# Substitutions in a minibinder against a Notoacmeibacter DJ-1/PfpI domain-containing protein

The starting design is a 70-residue minibinder that lays two helices against a DJ-1/PfpI domain-containing protein from Notoacmeibacter.

Target sequence (possibly a single domain): MKLDTCRIGILTTDGFDAPALHAIRDELRLEGAEVRLLSLADRRIRGWSKDGWSKEEHVDMVLDEVVRTDFDMLVIPPGLIAVDALKGERFAINFIARFHAGGRVVAACGHAPILLSEAGIVRGRIVTGTRTIRNDLRNAGAFVRESGPRSDRQIVTSAGNRELPDFISAIADRFLVRDRELESA

Starting binder: MRRRRRRRRFADIVARLFQRLIRAYERGNDDDDDDDDDLEELIAFIERNSSSFSRSALRLVRKFRRRRRR

Predicted structure:
């Protein structure tokens, strides 16, 4: 399997896009990855879909428990409400920044790329996101595209739920490139 | 159960974001495109939780849905 050795943290919180979370988690697990759900401080979070509030999801680790070197990738799924809540949490933004500073992959879809600009990691990078955040990304110094997925070194971004299968493929491809780079060193 | 408090906090967030996104969306050149998942997410939330939102917010949702009809 492509991702047999890959350890992935999915970062979200209350208000998450439930179908998108499930698609990302399930597909990455089908590719062989170990996938853990990370969140702020609560062990149970509730998502949302067009059909209303979702069932609660169990959080595998809260952020203050996470040893960042235990993960190869951080994935931030779409979900405007959850992303806006994370944007207001300084330690979540700092976690993203430190995870990226360690040279590990950060992937974000939909509205979530705004968190990368808050973390100060998009300057000079080719990125995308939903239409509503593209000016914010440009103002943070990014080279913004209207569609994705876009992979620029350790940063993988995608514009929204219509690109979700391609976003998942880009995550897998980025890990495989990283894996070859590490073997060459 | 914290479900009622969670709904009220999110309703405030949604109202603020909806107003911002509607303004941004209306300044776009092409708004027949339905690929804006953020706006659809907010509309669906407002419709499911309509008792938490003003009549003017509900009217804007109705107006926006008419614009997307073809």
């Amino acid at each position: 399997m492509k991702l047999d050795t890959c350890r992935i943290g999915i970062l979200t919180t209350d208000g998450f896009d439930a179908p998108a979370l499930h698609a990302i988690r399930d597909e990455l697990r089908l590719e062989g990855a170990e996938v853990r759900l990370l969140s702020l401080a609560d062990r149970r979070i509730r998502g949302w879909s067009k059909d209303g509030w979702s069932k609660e999801e169990h959080v595998d680790m809260v952020l203050d428990e996470v040893v960042r070197t235990d993960f190869d990738m951080l994935v931030i799924p779409p979900g405007l409400i959850a992303v806006d809540a994370l944007k207001g949490e300084r330690f979540a933004i700092n976690f993203i920044a430190r995870f990226h500073a360690g040279g590990r992959v950060v992937a974000a879809c939909g509205h979530a790329p705004i968190l990368l600009s808050e973390a100060g990691i998009v300057r000079g990078r080719i990125v995308t996101g939903t239409r509503t955040i593209r000016n914010d990304l440009r103002n943070a110094g990014a080279f913004v595209r209207e569609s994705g997925p876009r992979s620029d070194r350790q940063i993988v971004t995608s514009a929204g739920n219509r690109e979700l299968p391609d976003f998942i493929s880009a995550i897998a491809d980025r890990f495989l490139v990283r894996d070859r780079e590490l073997e060459s060193a | 159960m914290r479900r009622r408090r969670r709904r009220r906090r999110f309703a405030d967030i949604v109202a603020r974001l909806f107003q911002r996104l509607i303004r941004a969306y209306e300044r776009g050149n092409d708004d027949d495109d339905d690929d804006d998942d953020d706006l659809e997410e907010l509309i669906a939330f407002i419709e499911r939780n309509s008792s938490s939102f003003s009549r003017s917010a509900l009217r804007l949702v109705r107006k926006f849905r008419r614009r997307r009809r073809r």

On binder helix 1, Phe10, Val14 and Leu17 cover a patch around target Trp53, Leu80 and Ile81, while Arg6, Arg16 and Arg20 pair with target Asp14, Asp84 and Asp136, respectively. On helix 2, Asp38 hydrogen-bonds to target His111, Thr130 and Thr132, and Phe45 meets target Trp48, Trp53 and Ile81.

All structures and binding outcomes here are predicted, not measured. Each step modifies the best design so far, called the reference, and substitutions always refer to the binder.

## Step 1: A24D/D36A

With A24D/D36A, predicted binding stays about level, and the reference stands. Neither position touches the target steadily before or after, which may explain why moving a negative charge from the loop to helix 1 matters little.

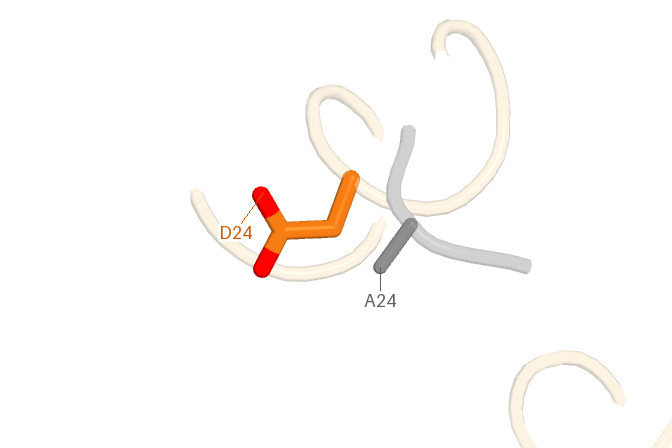
A24D, with the old side chain gray and the new one orange; target residues, blue in close-ups, are too distant to appear here. These views use one predicted model apiece and draw its polar contacts as dashes; the text counts only contacts that most of the models share.

## Step 2: R20E/A44V

Consider R20E/A44V, which tends to leave modelled binding alone and is not retained. Charge reversal removes the salt bridge to target Asp136, while Val44 reaches target Lys50, which alanine only grazed. The effects may both be small, or they may cancel.

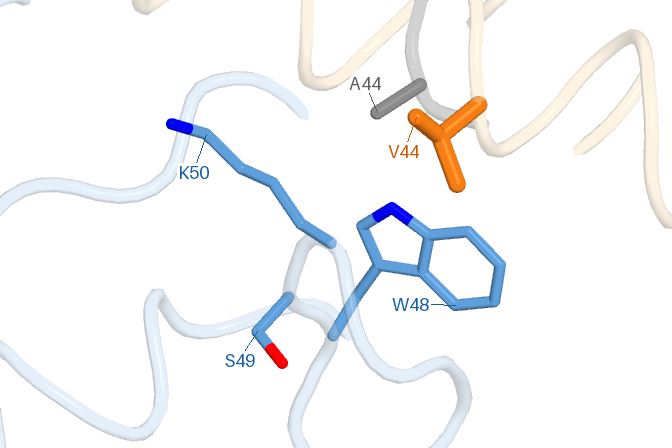
A44V beside target Trp48, Ser49 and Lys50.

## Step 3: Y25L/F45I

The Y25L/F45I binder is predicted to bind more weakly than the reference and is dropped. It cannot be placed reliably on the target. Tyr25 had no stable contact, whereas Phe45 lay against target Trp48, Trp53 and Ile81. Loss of that ring is the likelier cause, since isoleucine offers the tryptophans no flat face, but neither substitution is tested alone.

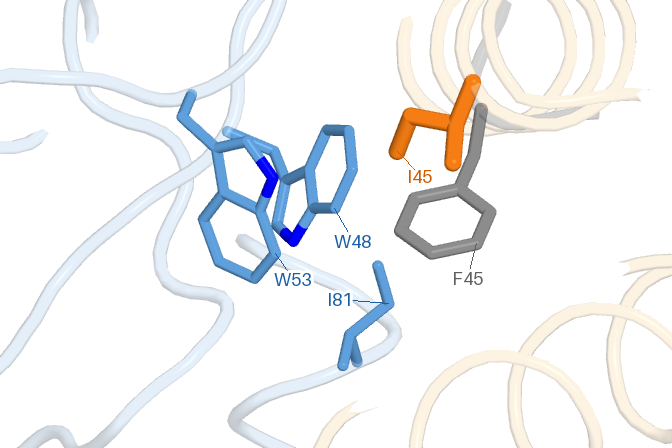
F45I with target Trp48, Trp53 and Ile81.

## Step 4: A44M

A44M appears neutral for predicted affinity and is not kept. Methionine rests on target Lys50, and binder Arg48 gains a hydrogen bond to that residue's backbone, but binder Glu41 stops packing against target Leu80. Extra contact with a flexible lysine seems to bring little net benefit.

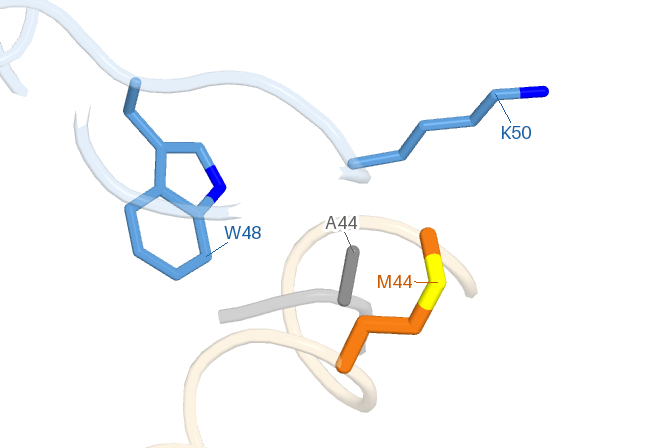
A44M next to target Trp48 and Lys50.

## Step 5: D37S/E40K

For D37S/E40K, computed binding is weakened relative to the reference, which stays. The variant has no dependable binding pose. Asp37 only skimmed target Asn161 and Arg162, and Glu40 target Lys50, so direct contacts explain little. The acids may have provided longer-range attraction to the basic residues, which Lys40 would instead repel.

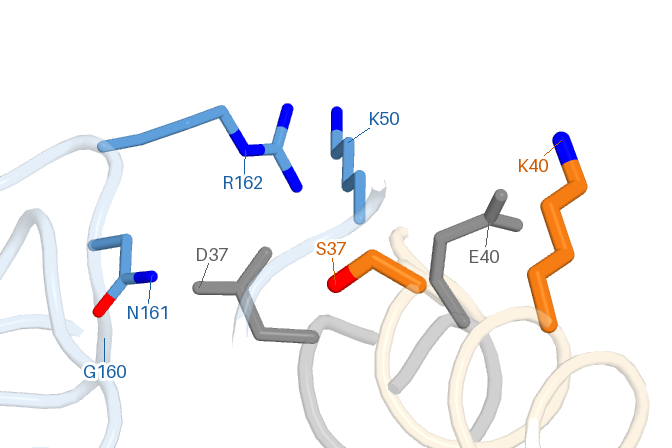
D37S/E40K with target Lys50, Gly160, Asn161 and Arg162.

## Step 6: R3E/L21Y

The substitution set R3E/L21Y outperforms the reference in prediction and replaces it. Arg3 sat near the like charge of target Arg46, whereas Glu3 forms a salt bridge with it, albeit close to target Glu56. Tyr21 preserves leucine's contact with target Thr132, adds a hydrogen bond to it and reaches target Leu80. Either the charge match or the larger, hydroxyl-bearing side chain could account for the gain.

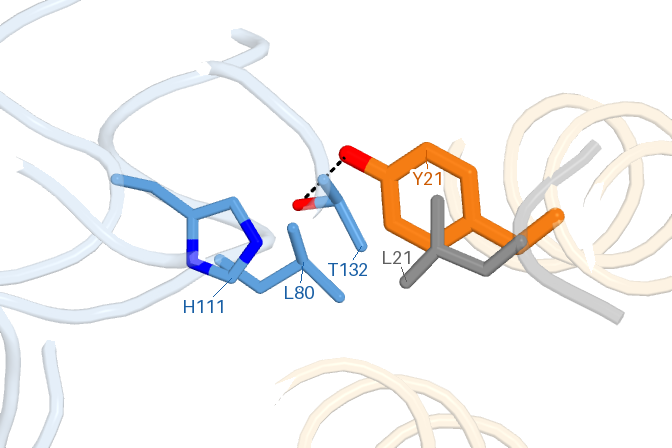
L21Y among target Leu80, His111 and Thr132.

## Step 7: R6Q

With R6Q, predicted binding goes down, so arginine stays. Arg6 formed salt bridges with target Asp14 and Glu56 and lay against target Arg46. Glutamine makes only a hydrogen bond to Asp14. This isolated change suggests that a long, positive side chain suits the site despite the neighbouring target arginine.

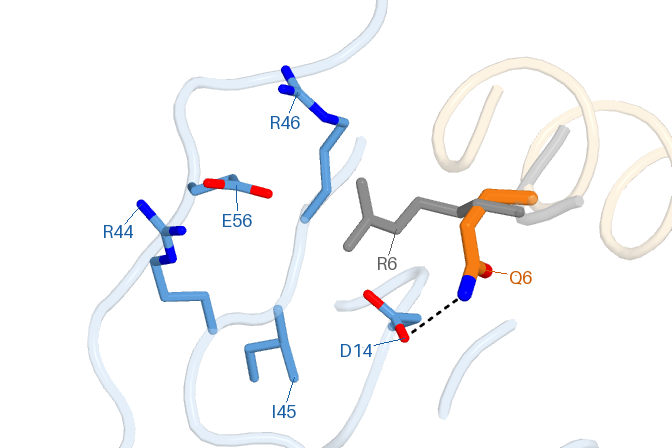
R6Q with target Asp14, Arg44, Ile45, Arg46 and Glu56.

## Step 8: A24M

Consider A24M, which tends to improve modelled binding and gives the new reference. Alanine had no lasting contact, but methionine reaches target Thr132. Binder Asp35 also settles against target Arg162, and binder Glu41 bonds to the backbone of target Leu80. Length and nonpolar surface probably help, as the shorter Asp24 of step 1 made no steady contact.

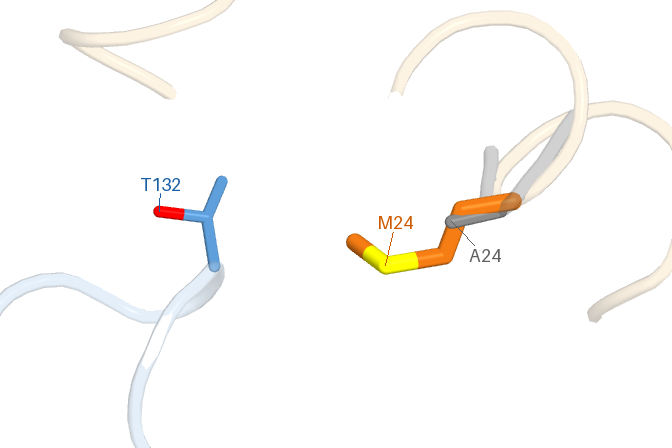
A24M beside target Thr132.

## Step 9: R6Q/Y25A

The R6Q/Y25A binder is expected to bind more weakly than the reference and is set aside. Gln6 again hydrogen-bonds to target Asp14 but forfeits the salt bridges. Ala25 loses the contact that tyrosine now makes with target Arg131. R6Q was unfavourable alone, so the cost of Y25A is unresolved.

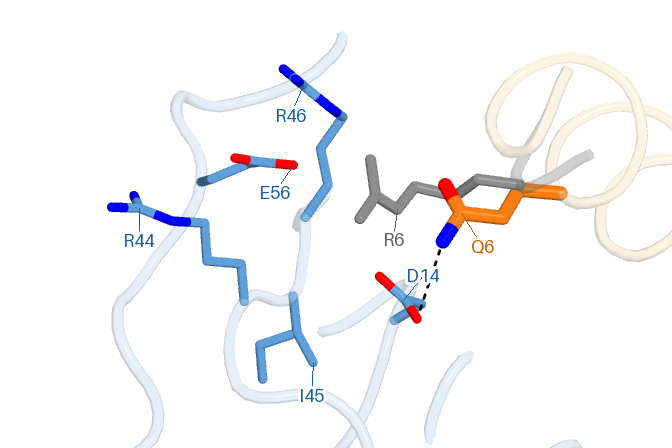
R6Q near target Asp14, Arg46 and Glu56.

## Step 10: R7L/R48L

R7L/R48L seems to leave predicted affinity about where it was and is not adopted. Leu7 largely withdraws from target Trp53. Leu48 still touches target Trp48 but gives up contact with target Asp51 and the hydrogen bond to the Lys50 backbone. Those arginine contacts therefore look dispensable.

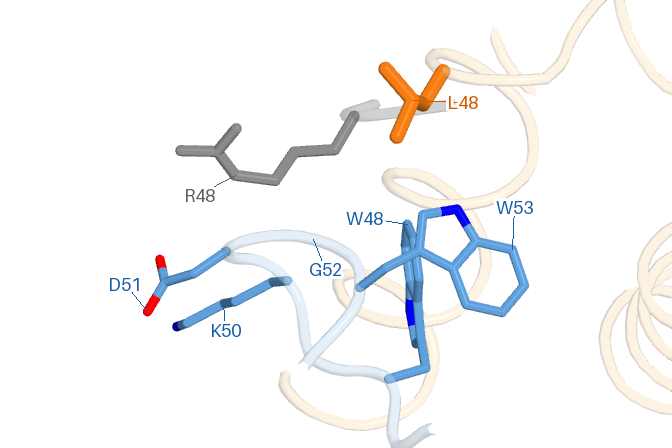
R48L against target Trp48, Lys50, Asp51, Gly52 and Trp53.

## Step 11: R6D/L42S

For R6D/L42S, computed binding is greatly weakened, and the reference stands. No reliable pose emerges. Asp6 would bring a negative charge to target Asp14 and Glu56, the former partners of Arg6, and small, polar Ser42 would abandon leucine's packing against target Leu80. Both plausibly contribute.

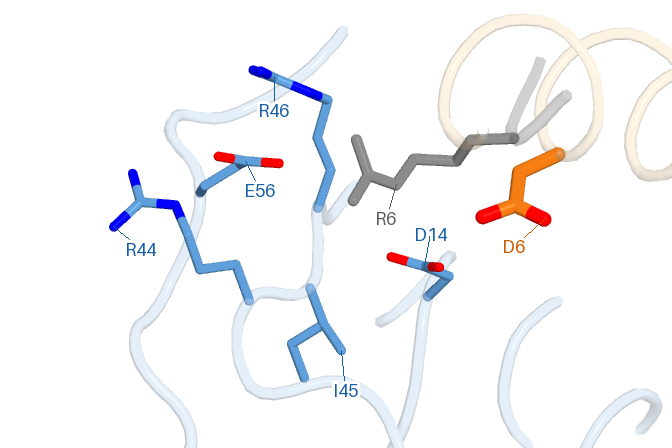
R6D, with the variant overlaid on the earlier design's pose, near target Asp14, Arg46 and Glu56.

## Step 12: N29K/D35P

The set N29K/D35P roughly matches the reference in prediction and is not carried forward. Lys29 loses a marginal contact with target Arg131, and Pro35 loses packing and a salt bridge with target Arg162. These loop interactions apparently add little, as is common for exposed charge pairs.

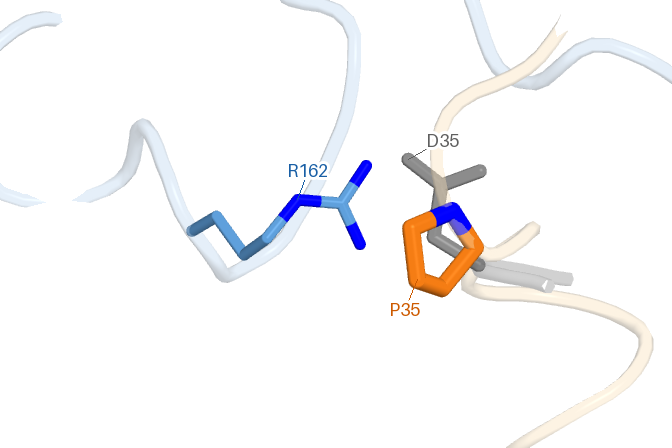
D35P beside target Arg162.

## Step 13: R6K/D38P

With R6K/D38P, predicted binding falls, and the pair is discarded. Lys6 keeps the salt bridge to target Asp14 but not to Glu56. Pro38 touches target Thr132 but cannot supply aspartate's hydrogen bonds to target His111, Thr130 and Thr132. Lysine's shorter reach, the missing polar network or both may be responsible.

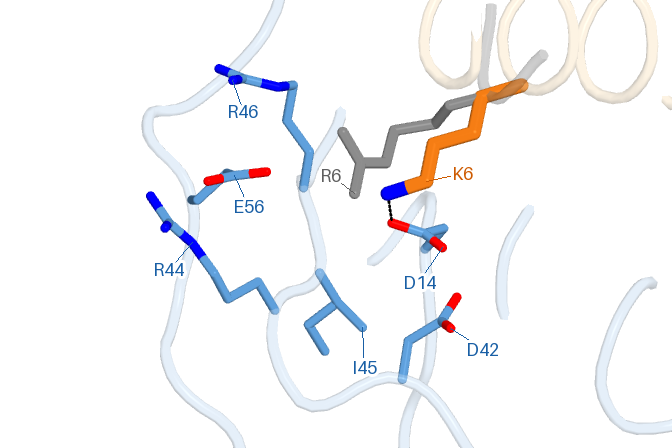
R6K with target Asp14, Asp42, Arg46 and Glu56.

## Step 14: Y21G/R48F

Consider Y21G/R48F, which tends to worsen modelled binding and is not kept. Glycine removes tyrosine's packing against target His111 and Thr132 and may loosen the helix. Phe48 retains only the contact with target Trp48, as did the tolerated Leu48 of step 10, so position 21 is the more probable cause.

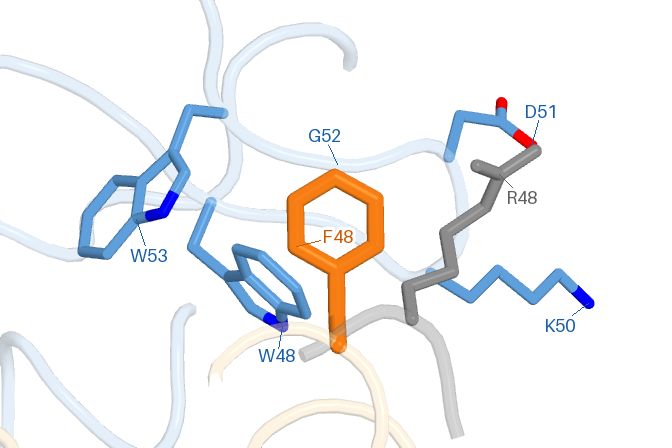
R48F alongside target Trp48, Lys50, Asp51 and Trp53.

## Step 15: R27A/E41L

The R27A/E41L binder is predicted to bind more strongly than the reference and takes its place. Position 27 makes no steady contact in either form. Glu41 touched target Leu80 and bonded to its backbone. Leu41 instead nestles against target Trp48, Ser49 and Ile81, with its own backbone hydrogen-bonded to Trp48. A nonpolar residue probably suits this hydrophobic patch better. The gain comes even though binder Glu3 loses its salt bridge to target Arg46.

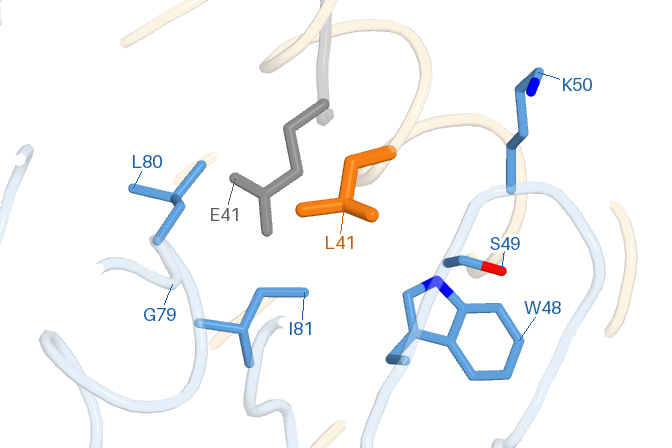
E41L among target Trp48, Ser49, Leu80 and Ile81.

## Step 16: I13T/D38E

I13T/D38E signals a large loss of predicted affinity and is rejected. Ile13 lay against target Asp84 and Ala85, whereas the smaller threonine scarcely reaches the surface. Glu38 trades the hydrogen bond with target His111 for one with the Leu80 backbone, and binder Leu41 leaves target Ile81. Thinner packing and an overlong acid may both contribute.

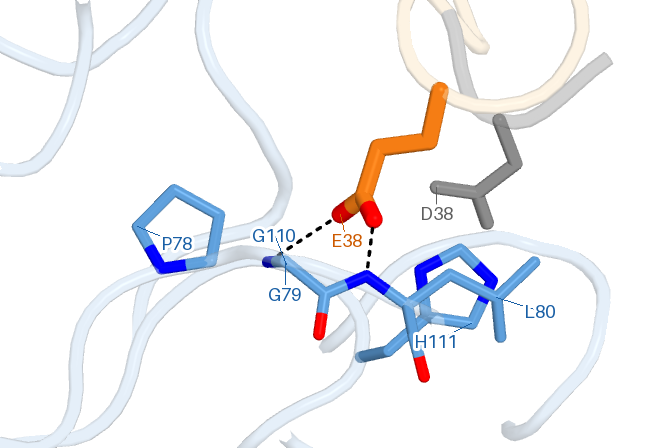
D38E, with the old binder overlaid on the new pose, near target Gly79, Leu80 and His111.

## Step 17: A44L

For A44L, computed binding is weakened relative to the reference, so alanine remains. Both residues touch target Lys50, but with leucine, binder Leu41 loses target Ile81, and binder Arg20 and Arg48 lose hydrogen bonds to the target backbone. Leucine may shift the helices slightly. Bulk alone is an incomplete explanation, since valine and methionine were tolerated in the starting design.

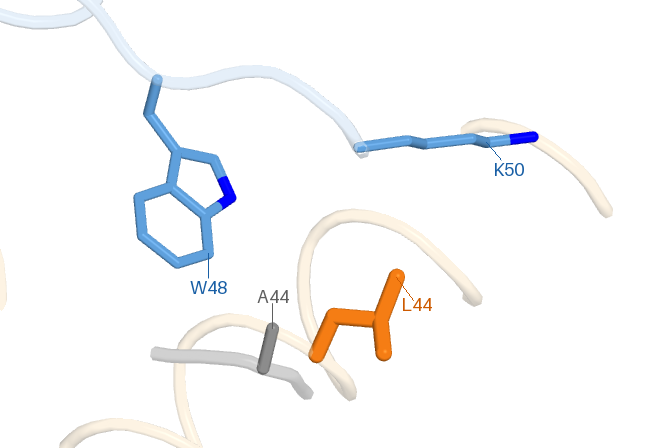
A44L next to target Trp48 and Lys50.

## Step 18: D34F/N49E

The set D34F/N49E outperforms the reference in prediction and is adopted. Asp34 only brushed target Thr130 and Arg162, and Asn49, Glu49 and Phe34 all lack steady target contacts. Elsewhere, binder Arg6 gains packing and a salt bridge with target Asp42. Contacts at the substituted positions do not explain the result.

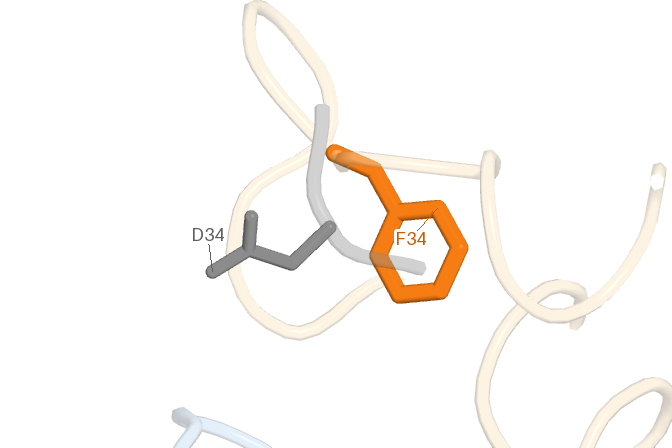
D34F, with the old binder overlaid on the new pose and no target residue near enough to draw.

## Final design: R3E/L21Y/A24M/R27A/D34F/E41L/N49E

The best design combines steps 6, 8, 15 and 18. It is predicted to bind far better than the starting design, with a confidently modelled interface.

Final binder: MRERRRRRRFADIVARLFQRYIRMYEAGNDDDDFDDDDLELLIAFIERESSSFSRSALRLVRKFRRRRRR

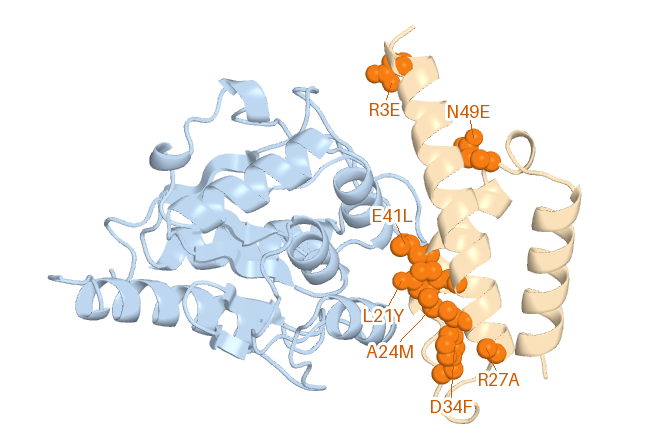
The final complex, with the target pale blue, the binder pale orange and side chains that differ from the start as orange spheres.

## What the target wants from a binder

The predictions favor a nonpolar core over target Trp48, Trp53, Leu80 and Ile81, supplied by aromatic binder Phe10 and Phe45 and aliphatic Val14, Leu17, Leu41 and Leu42, with Ile13 alongside. Positions 10, 14 and 17 are never varied, so their role is inferred from contacts alone. Near target Thr132, the favored designs carry side chains with reach, Tyr21 and Met24.

Around this core, the predictions favor binder Arg6 facing target Asp14 and nearby acids, and a short acid, Asp38, bonded to target His111. Alanine suffices at binder position 44, while positions 7, 29, 35 and 48 appear tolerant.

The clearest substitutions to avoid are R6Q and, in the later background, A44L, each predicted to weaken binding by itself. Paired substitutions also argue, less specifically, against an acid at position 6, smaller or more polar residues at 13 and 42, loss of the rings at 21 and 45, replacement of Asp38, and removal of the acids at 37 and 40.